Student: What surface does this minibinder cover on its target, the Na+/K+-exchanging ATPase of animals?

The target sequence, which may be a single domain of the protein, is: MLQYALVHRDGEKRQIRTEQLVVGDIVEVKGGDRVPADIRVISAFGFKVDNSSLTGESEPQSRSAECTNENPLETRNIAFFSTNAVEGTCRGIVIYTGDRTVGPHSFSSK

The 92-residue starting binder is: SKEKRERQFRNLRTEAVEMARKQLPDASDHFIGQVAIDIVAVLLSYGIGKFKAELKEFAKKLKDPDKAKLIEDIIASDLFDDFVKKAKKILQ

Predicted structure:
Amino acid sequence: MLQYALVHRDGEKRQIRTEQLVVGDIVEVKGGDRVPADIRVISAFGFKVDNSSLTGESEPQSRSAECTNENPLETRNIAFFSTNAVEGTCRGIVIYTGDRTVGPHSFSSK
Amino acid sequence: SKEKRERQFRNLRTEAVEMARKQLPDASDHFIGQVAIDIVAVLLSYGIGKFKAELKEFAKKLKDPDKAKLIEDIIASDLFDDFVKKAKKILQ
């Protein structure tokens, strides 16, 4: 099944396939979506993600624009590829795509 | 192209890091990097015409007073006007 992301490009909102995302894209994610890339959140309205696939945490976790931890796995201003948005909405900037969105060893400057 | 867009982001981030570092020379690399990415994200989200106004609103909503202050100080500085000129060239 093809997955799409809502992005801002050239002053317009458009749907593009997830594999066409690049670092620097502005994306919007809402409840029911799978997070399409590693995203630094810049705004959020009731936005919660299910991080269980990444961290084992079973409770939905709020995301916001605030950097709340230097550990990228714990900060509230990152939403990770392949996690599930369970409610709310956010806007963010893509910081990693593709195979670089998995595995924590490359998280030096998020 | 994908390569162009990624290069634009990297160039904007580099300029934003330099601007933020000039404004607050002693802050950690992590803090400067966080601020730089926030600034670029606001620019790319709203476009150059709304950038200043939206960055002000972004800073007002922040709970981190150090980050909010740095962003507000940047907006009030000549460094911001210089960044805008560079950003326009990068985004052509």
């Amino acid at each position: 099944m093809l997955q799409y992301a809502l992005v801002h490009r050239d002053g317009e909102k458009r749907q593009i396939r997830t594999e066409q995302l690049v670092v620097g894209d502005i994306v919007e994610v809402k409840g029911g979506d799978r997070v399409p890339a590693d995203i630094r959140v810049i705004s959020a309205f009731g936005f919660k993600v299910d991080n269980s696939s990444l961290t084992g945490e079973s409770e939905p976790q709020s995301r916001s624009a605030e950097c709340t931890n230097e550990n990228p796995l714990e900060t509230r201003n990152i939403a990770f590829f392949s996690t599930n948005a369970v409610e709310g909405t956010c806007r963010g900037i893509v910081i990693y795509t593709g195979d670089r969105t998995v595995g924590p060893h490359s998280f030096s400057s998020k | 192209s994908k390569e162009k867009r990624e290069r634009q982001f990297r160039n904007l981030r580099t300029e934003a890091v330099e601007m933020a570092r000039k404004q607050l020379p002693d802050a950690s690399d992590h803090f400067i990097g966080q601020v730089a990415i926030d600034i670029v994200a606001v620019l790319l989200s709203y476009g150059i015409g709304k950038f200043k106004a939206e960055l002000k609103e972004f800073a007002k909503k922040l709970k981190d007073p150090d980050k909010a202050k740095l962003i507000e100080d940047i907006i009030a500085s000549d460094l911001f006007d210089d960044f805008v000129k560079k950003a326009k060239k990068i985004l052509q």

Tutor: It covers a patch made mostly of strands and loops. The target's Val22, Val23, Ile26, Ile42 and Ile93 offer a hydrophobic surface, accompanied by the positive charges of Arg9, Arg40 and Arg91. The binder meets it mainly with its first two helices. All structures and binding changes here are computed predictions, with no laboratory measurement behind them. Each candidate is made from the best design so far, the baseline, and compared with it.

Student: What happens with Q34E, F58E and L62M?

Tutor: This candidate comes out behind in the prediction. On helix 2, binder Gln34 hydrogen-bonds to target Arg40 and Asn77, and glutamate keeps both partners while forming a salt bridge with Arg40. On helix 3, position 58 trades packing against target Ile42 for a salt bridge with Arg91. Loop residue 62 has little contact either way. The lost hydrophobic packing may outweigh the new charge pairs, but the mutations are not separated.

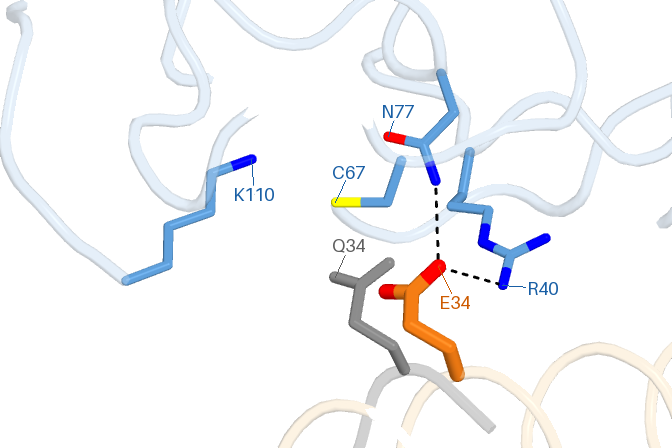
Q34E near target Arg40, Cys67 and Asn77, with the old side chain gray, the new one orange and target residues blue. Dashes in these pictures mark polar contacts in a single prediction; the text counts only contacts that most of the models share.

Student: How about S45F, on helix 2?

Tutor: Predicted affinity falls sharply. Binder Ser45 rests against target Ile26 and hydrogen-bonds to Arg91. With phenylalanine the binder cannot be placed reliably, which suggests that a rigid ring fits poorly here.

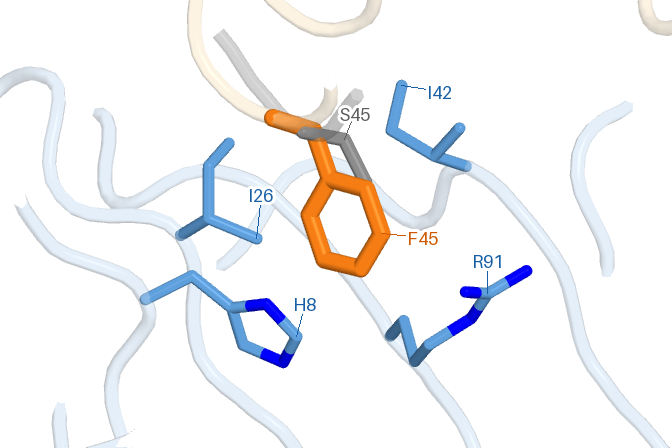
S45F with target His8, Ile26, Ile42 and Arg91.

Student: And I37Y, L44I and S45Q, all on that helix?

Tutor: They make a far poorer predicted binder. Binder Tyr37 reaches beyond target Arg40 to Ile93 and Ile95, while positions 44 and 45 stay on target Ile26 and add backbone hydrogen bonds to the Asp10 loop. Elsewhere, binder His30, Ala41 and Lys63 lose contacts with target Glu70, Ile93 and Glu66, respectively. The local gains may come at the expense of the wider fit.

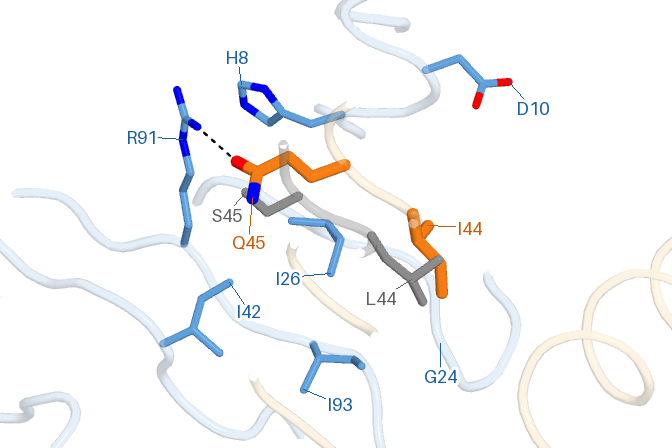
S45Q and L44I with target Asp10, Gly24, Ile26 and Arg91.

Student: What does S45E do alone?

Tutor: It is predicted to diminish binding. Glutamate keeps the contact with target Ile26, adds His8 and turns the hydrogen bond to Arg91 into a salt bridge. That looks attractive, and the only loss elsewhere is binder Lys63's backbone hydrogen bond to target Glu66, so the contacts do not fully explain the result.

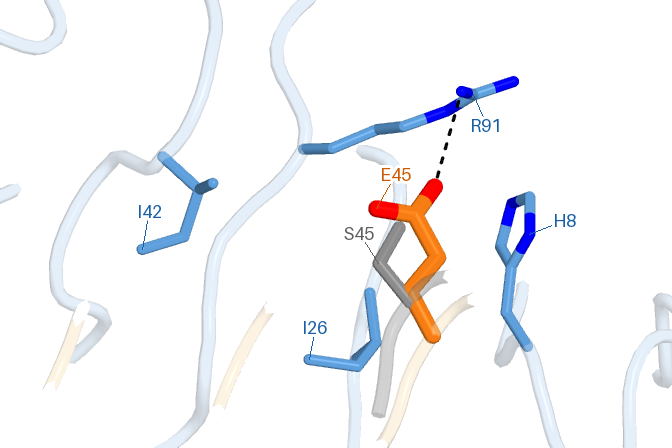
S45E beside target His8, Ile26 and Arg91.

Student: What about K2Y and F9W on helix 1, with Q34N?

Tutor: That candidate is far inferior by the score, and its position on the target is uncertain. In the baseline, binder Lys2 hydrogen-bonds to the backbone of target Glu19, Phe9 covers target Val23, Gly24 and Ile93, and Gln34 bonds to target Arg40 and Asn77. Bulkier rings or the shorter amide could each disturb these contacts.

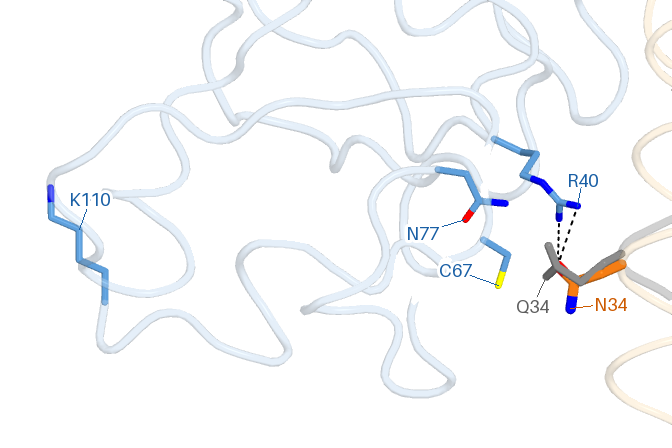
Q34N with target Arg40, Cys67 and Asn77.

Student: How does Y46H fare?

Tutor: Predicted affinity is essentially unchanged, so the starting design remains the baseline. Either ring at this helix 2 position only grazes target Arg91, presumably leaving little to gain or lose.

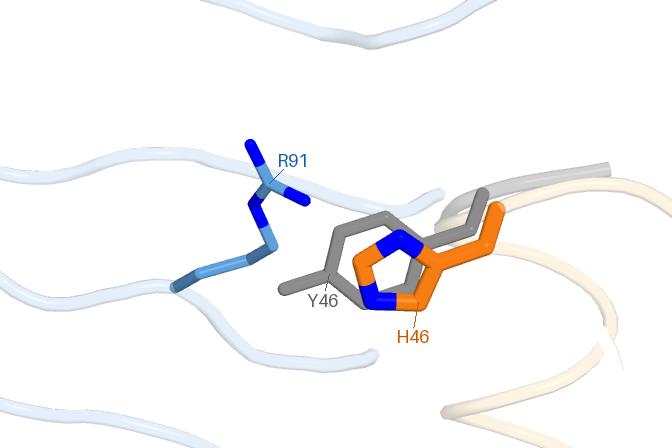
Y46H beside target Arg91.

Student: And H30Y, I37Q and S45E together?

Tutor: They come out behind in the prediction. Binder residue 30 moves from target Glu70 to Phe107, Gln37 hydrogen-bonds to target Arg40 where isoleucine packed, and Glu45 pairs with target Arg91. The binder shifts, and its Phe9 loses target Ile93. Since S45E is unfavorable alone, the other two mutations cannot be judged.

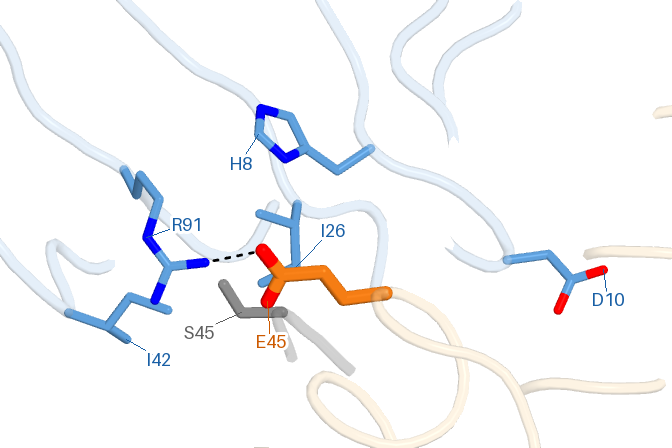
S45E with target Asp10, Ile26 and Arg91.

Student: What comes of R5K, A41Q and L44F?

Tutor: They are predicted to diminish binding greatly, and no dependable arrangement emerges. In the baseline, binder Arg5 lies against target Arg9 and Val22, Ala41 against target Ile42 and Ile93, and Leu44 against target Ile26. Crowding those isoleucines with a polar glutamine and a larger ring is a plausible cause, though no mutation is isolated.

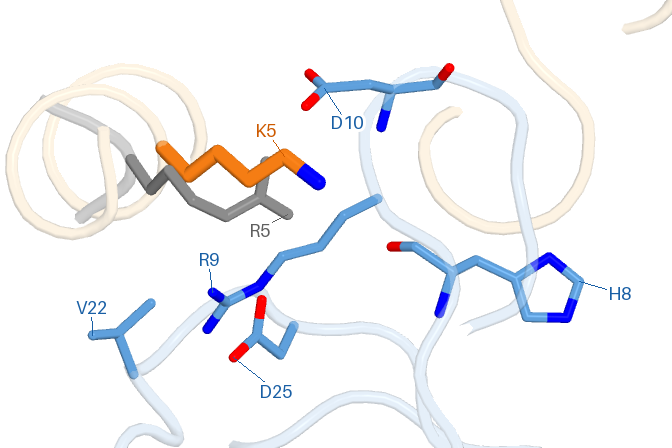
R5K, laid onto the earlier design's pose, with target Arg9, Asp10, Val22 and Asp25.

Student: What about Q34M?

Tutor: Predicted affinity rises, and this candidate becomes the baseline. Methionine gives up glutamine's hydrogen bonds to target Arg40 and Asn77 and hardly reaches the surface. The binder shifts, bringing its Ala41 against target Gly24 and Ile26, while its Phe9 and His30 leave target Ile93 and Glu70. The benefit may lie in this repositioning, since methionine's own contacts do not explain it.

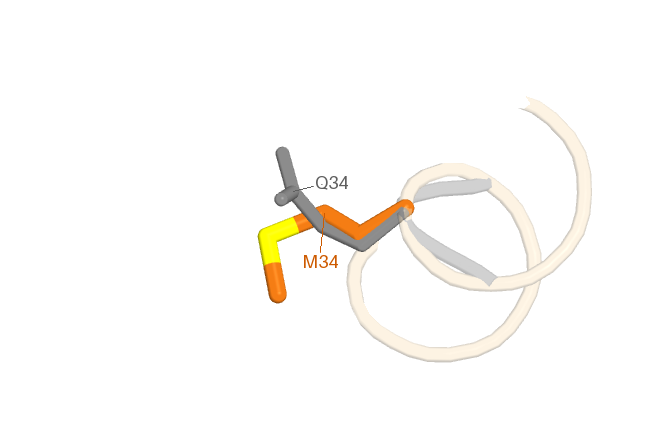
Q34M, with the old binder laid onto the new pose and no target residue near enough to draw.

Student: And R5Y, H30F and S45M?

Tutor: They are predicted to boost binding, and all three are carried forward. Binder Arg5 has salt bridges with target Asp10 and Asp25 but sits near the like charge of Arg9. Tyrosine lies against that arginine without repulsion and hydrogen-bonds to target Asp10 and Arg14. Binder Phe30 meets target Cys67, Glu70 and Phe107, where histidine had no stable partner. Binder Met45 loses serine's backbone bonds to target Asp10 and Gly11 but spans Ile26, Ile42 and Arg91. The binder shifts again, and its Lys4 pairs with target Asp10. Less repulsion and more nonpolar packing could both help, but the credit belongs to the set.

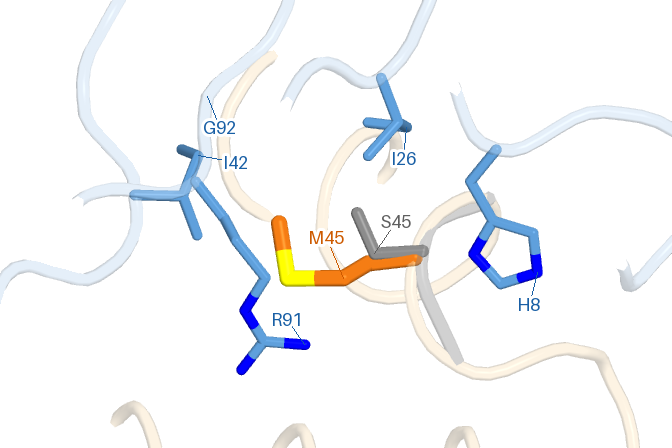
S45M, with the old binder laid onto the new pose, near target Ile26, Ile42 and Arg91.

Student: What does D38A do on helix 2?

Tutor: It gives a poorer predicted binder. Binder Asp38 forms a salt bridge with target Arg40, which alanine scarcely reaches. Binder Lys2 and Tyr5 also lose hydrogen bonds, and new contacts, such as binder Ser28 with target Glu70, apparently do not compensate.

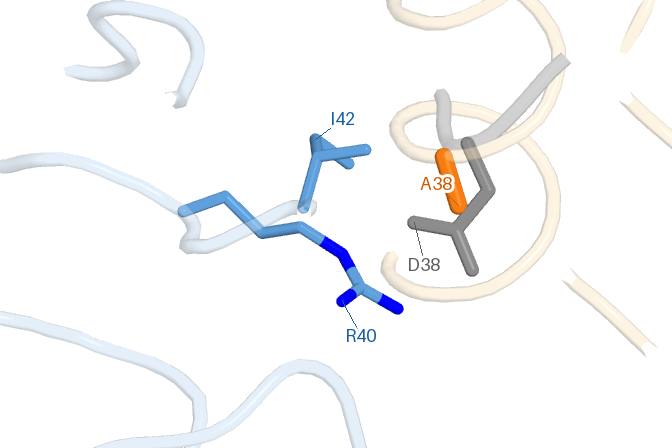
D38A with target Arg40 and Ile42.

Student: How about K2V?

Tutor: Predicted affinity falls. Valine keeps the contact with target Val22 but loses lysine's packing against Gln20 and its hydrogen bond to the Glu19 backbone. A short, branched side chain probably lacks the reach.

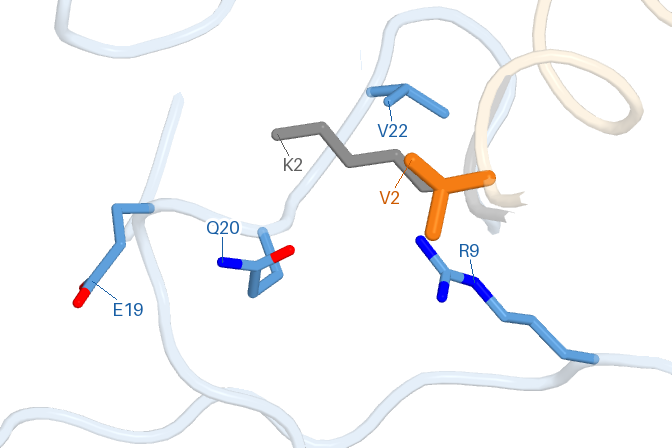
K2V with target Glu19, Gln20 and Val22.

Student: And K2R, Y5L and F30I?

Tutor: This candidate comes out far behind in the prediction, with no trustworthy placement to inspect. Leucine cannot reproduce the side-chain hydrogen bonding of binder Tyr5 near target Asp10 and Arg14, and isoleucine removes the ring beside target Cys67 and Glu70. Arginine keeps the charge at position 2 but alters its shape. Any of these might contribute.

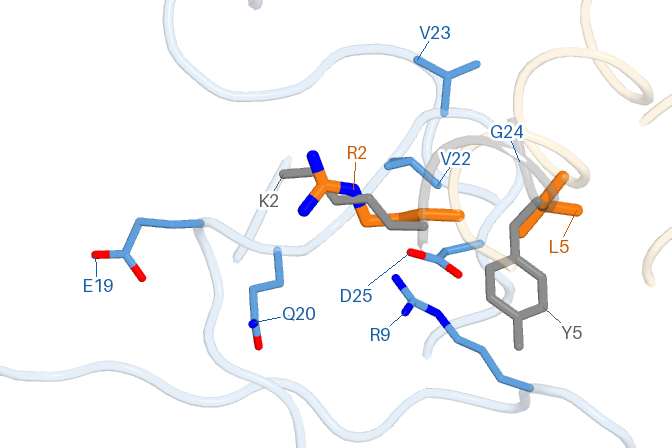
Y5L and K2R with target Arg9, Glu19, Gln20 and Val22.

Student: What happens with M45Y, Y46D and K67L?

Tutor: Predicted affinity falls steeply. Binder Tyr45 hydrogen-bonds to target Arg91 but loses methionine's contact with Ile42. Binder Tyr46, which in this baseline packs against and bonds to target Arg91, becomes an aspartate with no lasting contact. Position 67, on helix 4, has little contact either way. The result echoes S45F in suggesting that rings suit position 45 poorly, although Y46D could matter too.

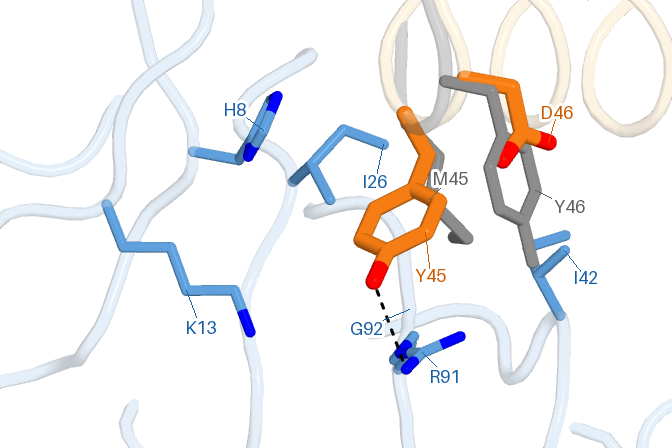
M45Y and Y46D with target Ile26, Ile42 and Arg91.

Student: What about M45L alone?

Tutor: It is about level by the score, so Met45 stays. Leucine retains target Ile26 and Arg91 while dropping Ile42 and the backbone bond to His8. Those two contacts thus seem dispensable when an aliphatic side chain occupies the site.

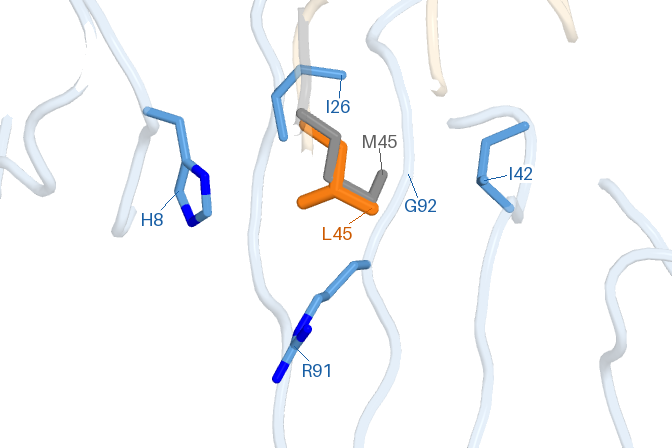
M45L with target His8, Ile26, Ile42 and Arg91.

Student: And D29N, on helix 2?

Tutor: Predicted binding hardly moves, and the mutation is not kept. Binder Asp29 only brushes target Ser109. Asparagine gains a backbone hydrogen bond to target Ser108, while binder Tyr5 loses its bond to target Arg14, perhaps an even exchange.

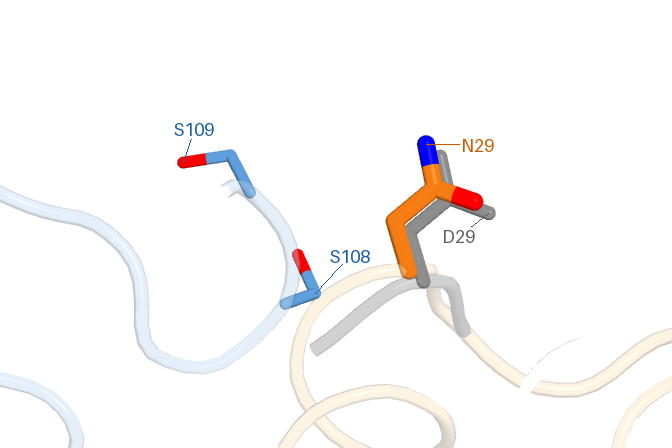
D29N beside target Ser108 and Ser109.

Student: How does D38F fare?

Tutor: It is a much poorer predicted binder. The ring lies against target Arg40 and Ile42 but cannot form the salt bridge, and binder Lys2 and Lys4 lose contacts too. Together with D38A, this suggests that position 38 needs its negative charge and that bulk is no substitute.

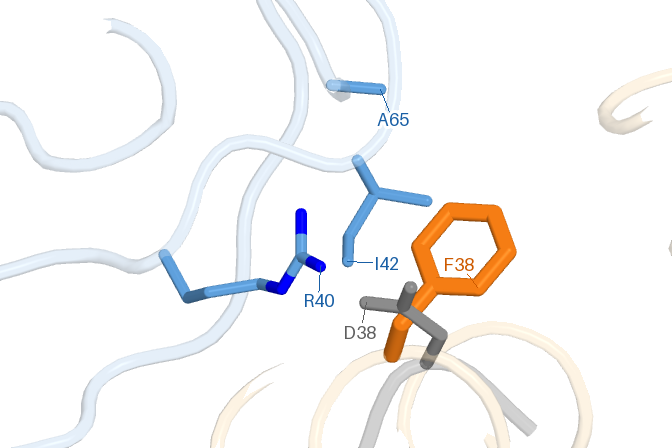
D38F with target Arg40, Ile42 and Ala65.

Student: What does M34E do?

Tutor: It comes out ahead in the prediction and becomes the baseline. Binder Met34 by now touches target Cys67 and has a backbone hydrogen bond to Arg40. Glutamate keeps both, adding a salt bridge with Arg40 and a hydrogen bond to Asn77, which probably outweigh binder Phe30 losing target Phe107. The same glutamate appears in the unfavorable first candidate, so its companions or the different background may account for that result.

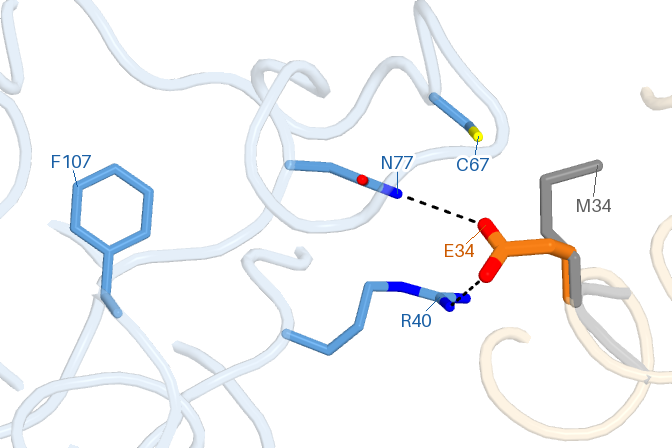
M34E with target Arg40, Cys67, Asn77 and Phe107.

Student: And E6Q, on helix 1?

Tutor: Predicted affinity stays about the same, and the baseline stands. Binder Glu6 lies against target Val22 and Val23, whereas glutamine keeps only Val22, and binder Lys2 loses its bond to target Glu19. With no salt bridge at position 6, its charge seems to matter little.

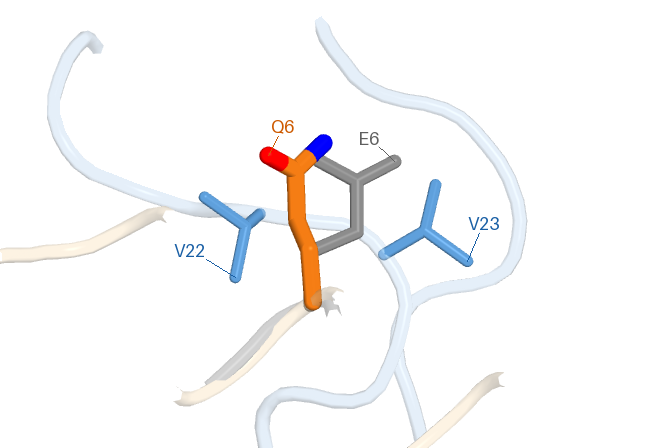
E6Q with target Val22 and Val23.

Student: Which design is best overall?

Tutor: The one carrying R5Y, H30F, Q34E and S45M relative to the start. It is far superior to the starting design by the score, and its interface is predicted with confidence.

Its sequence is: SKEKYERQFRNLRTEAVEMARKQLPDASDFFIGEVAIDIVAVLLMYGIGKFKAELKEFAKKLKDPDKAKLIEDIIASDLFDDFVKKAKKILQ

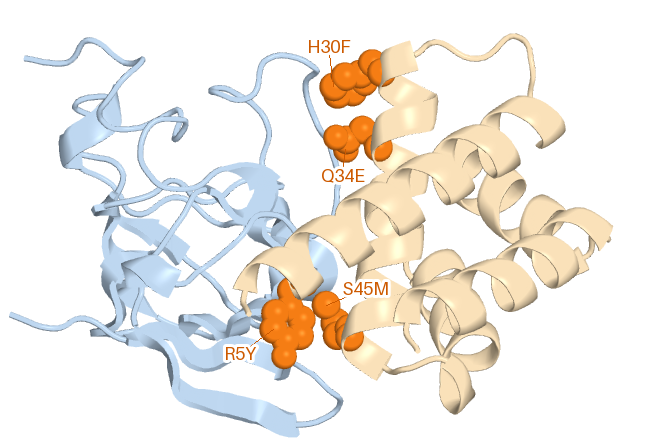
The final complex, with the target pale blue, the binder pale orange and side chains that differ from the start as orange spheres.

Student: So what does this target want from a binder?

Tutor: The predictions favor acidic side chains at binder positions 34 and 38, both paired with target Arg40, and single mutations support each. Over the target's valines and isoleucines, the best design retains nonpolar Phe9, Ala41, Leu44 and Phe58, though none is changed in isolation. Methionine or leucine suits position 45, and a long lysine is preferred to valine at position 2. Binder Tyr5, a hydrogen-bonding ring beside target Arg9 and Asp10, and binder Phe30, against target Cys67 and Glu70, are favored as a set with Met45. Positions 6, 29 and 46 tolerate the conservative changes tried.

The predictions disfavor removing the charge at position 38 or putting an aromatic ring at 45, and possibly crowding positions 41 and 44. They also do not reward every charge pair: candidates with a salt bridge to target Arg91 come out behind, so the favored pattern is aliphatic packing beside Arg91 and negative charge around Arg40.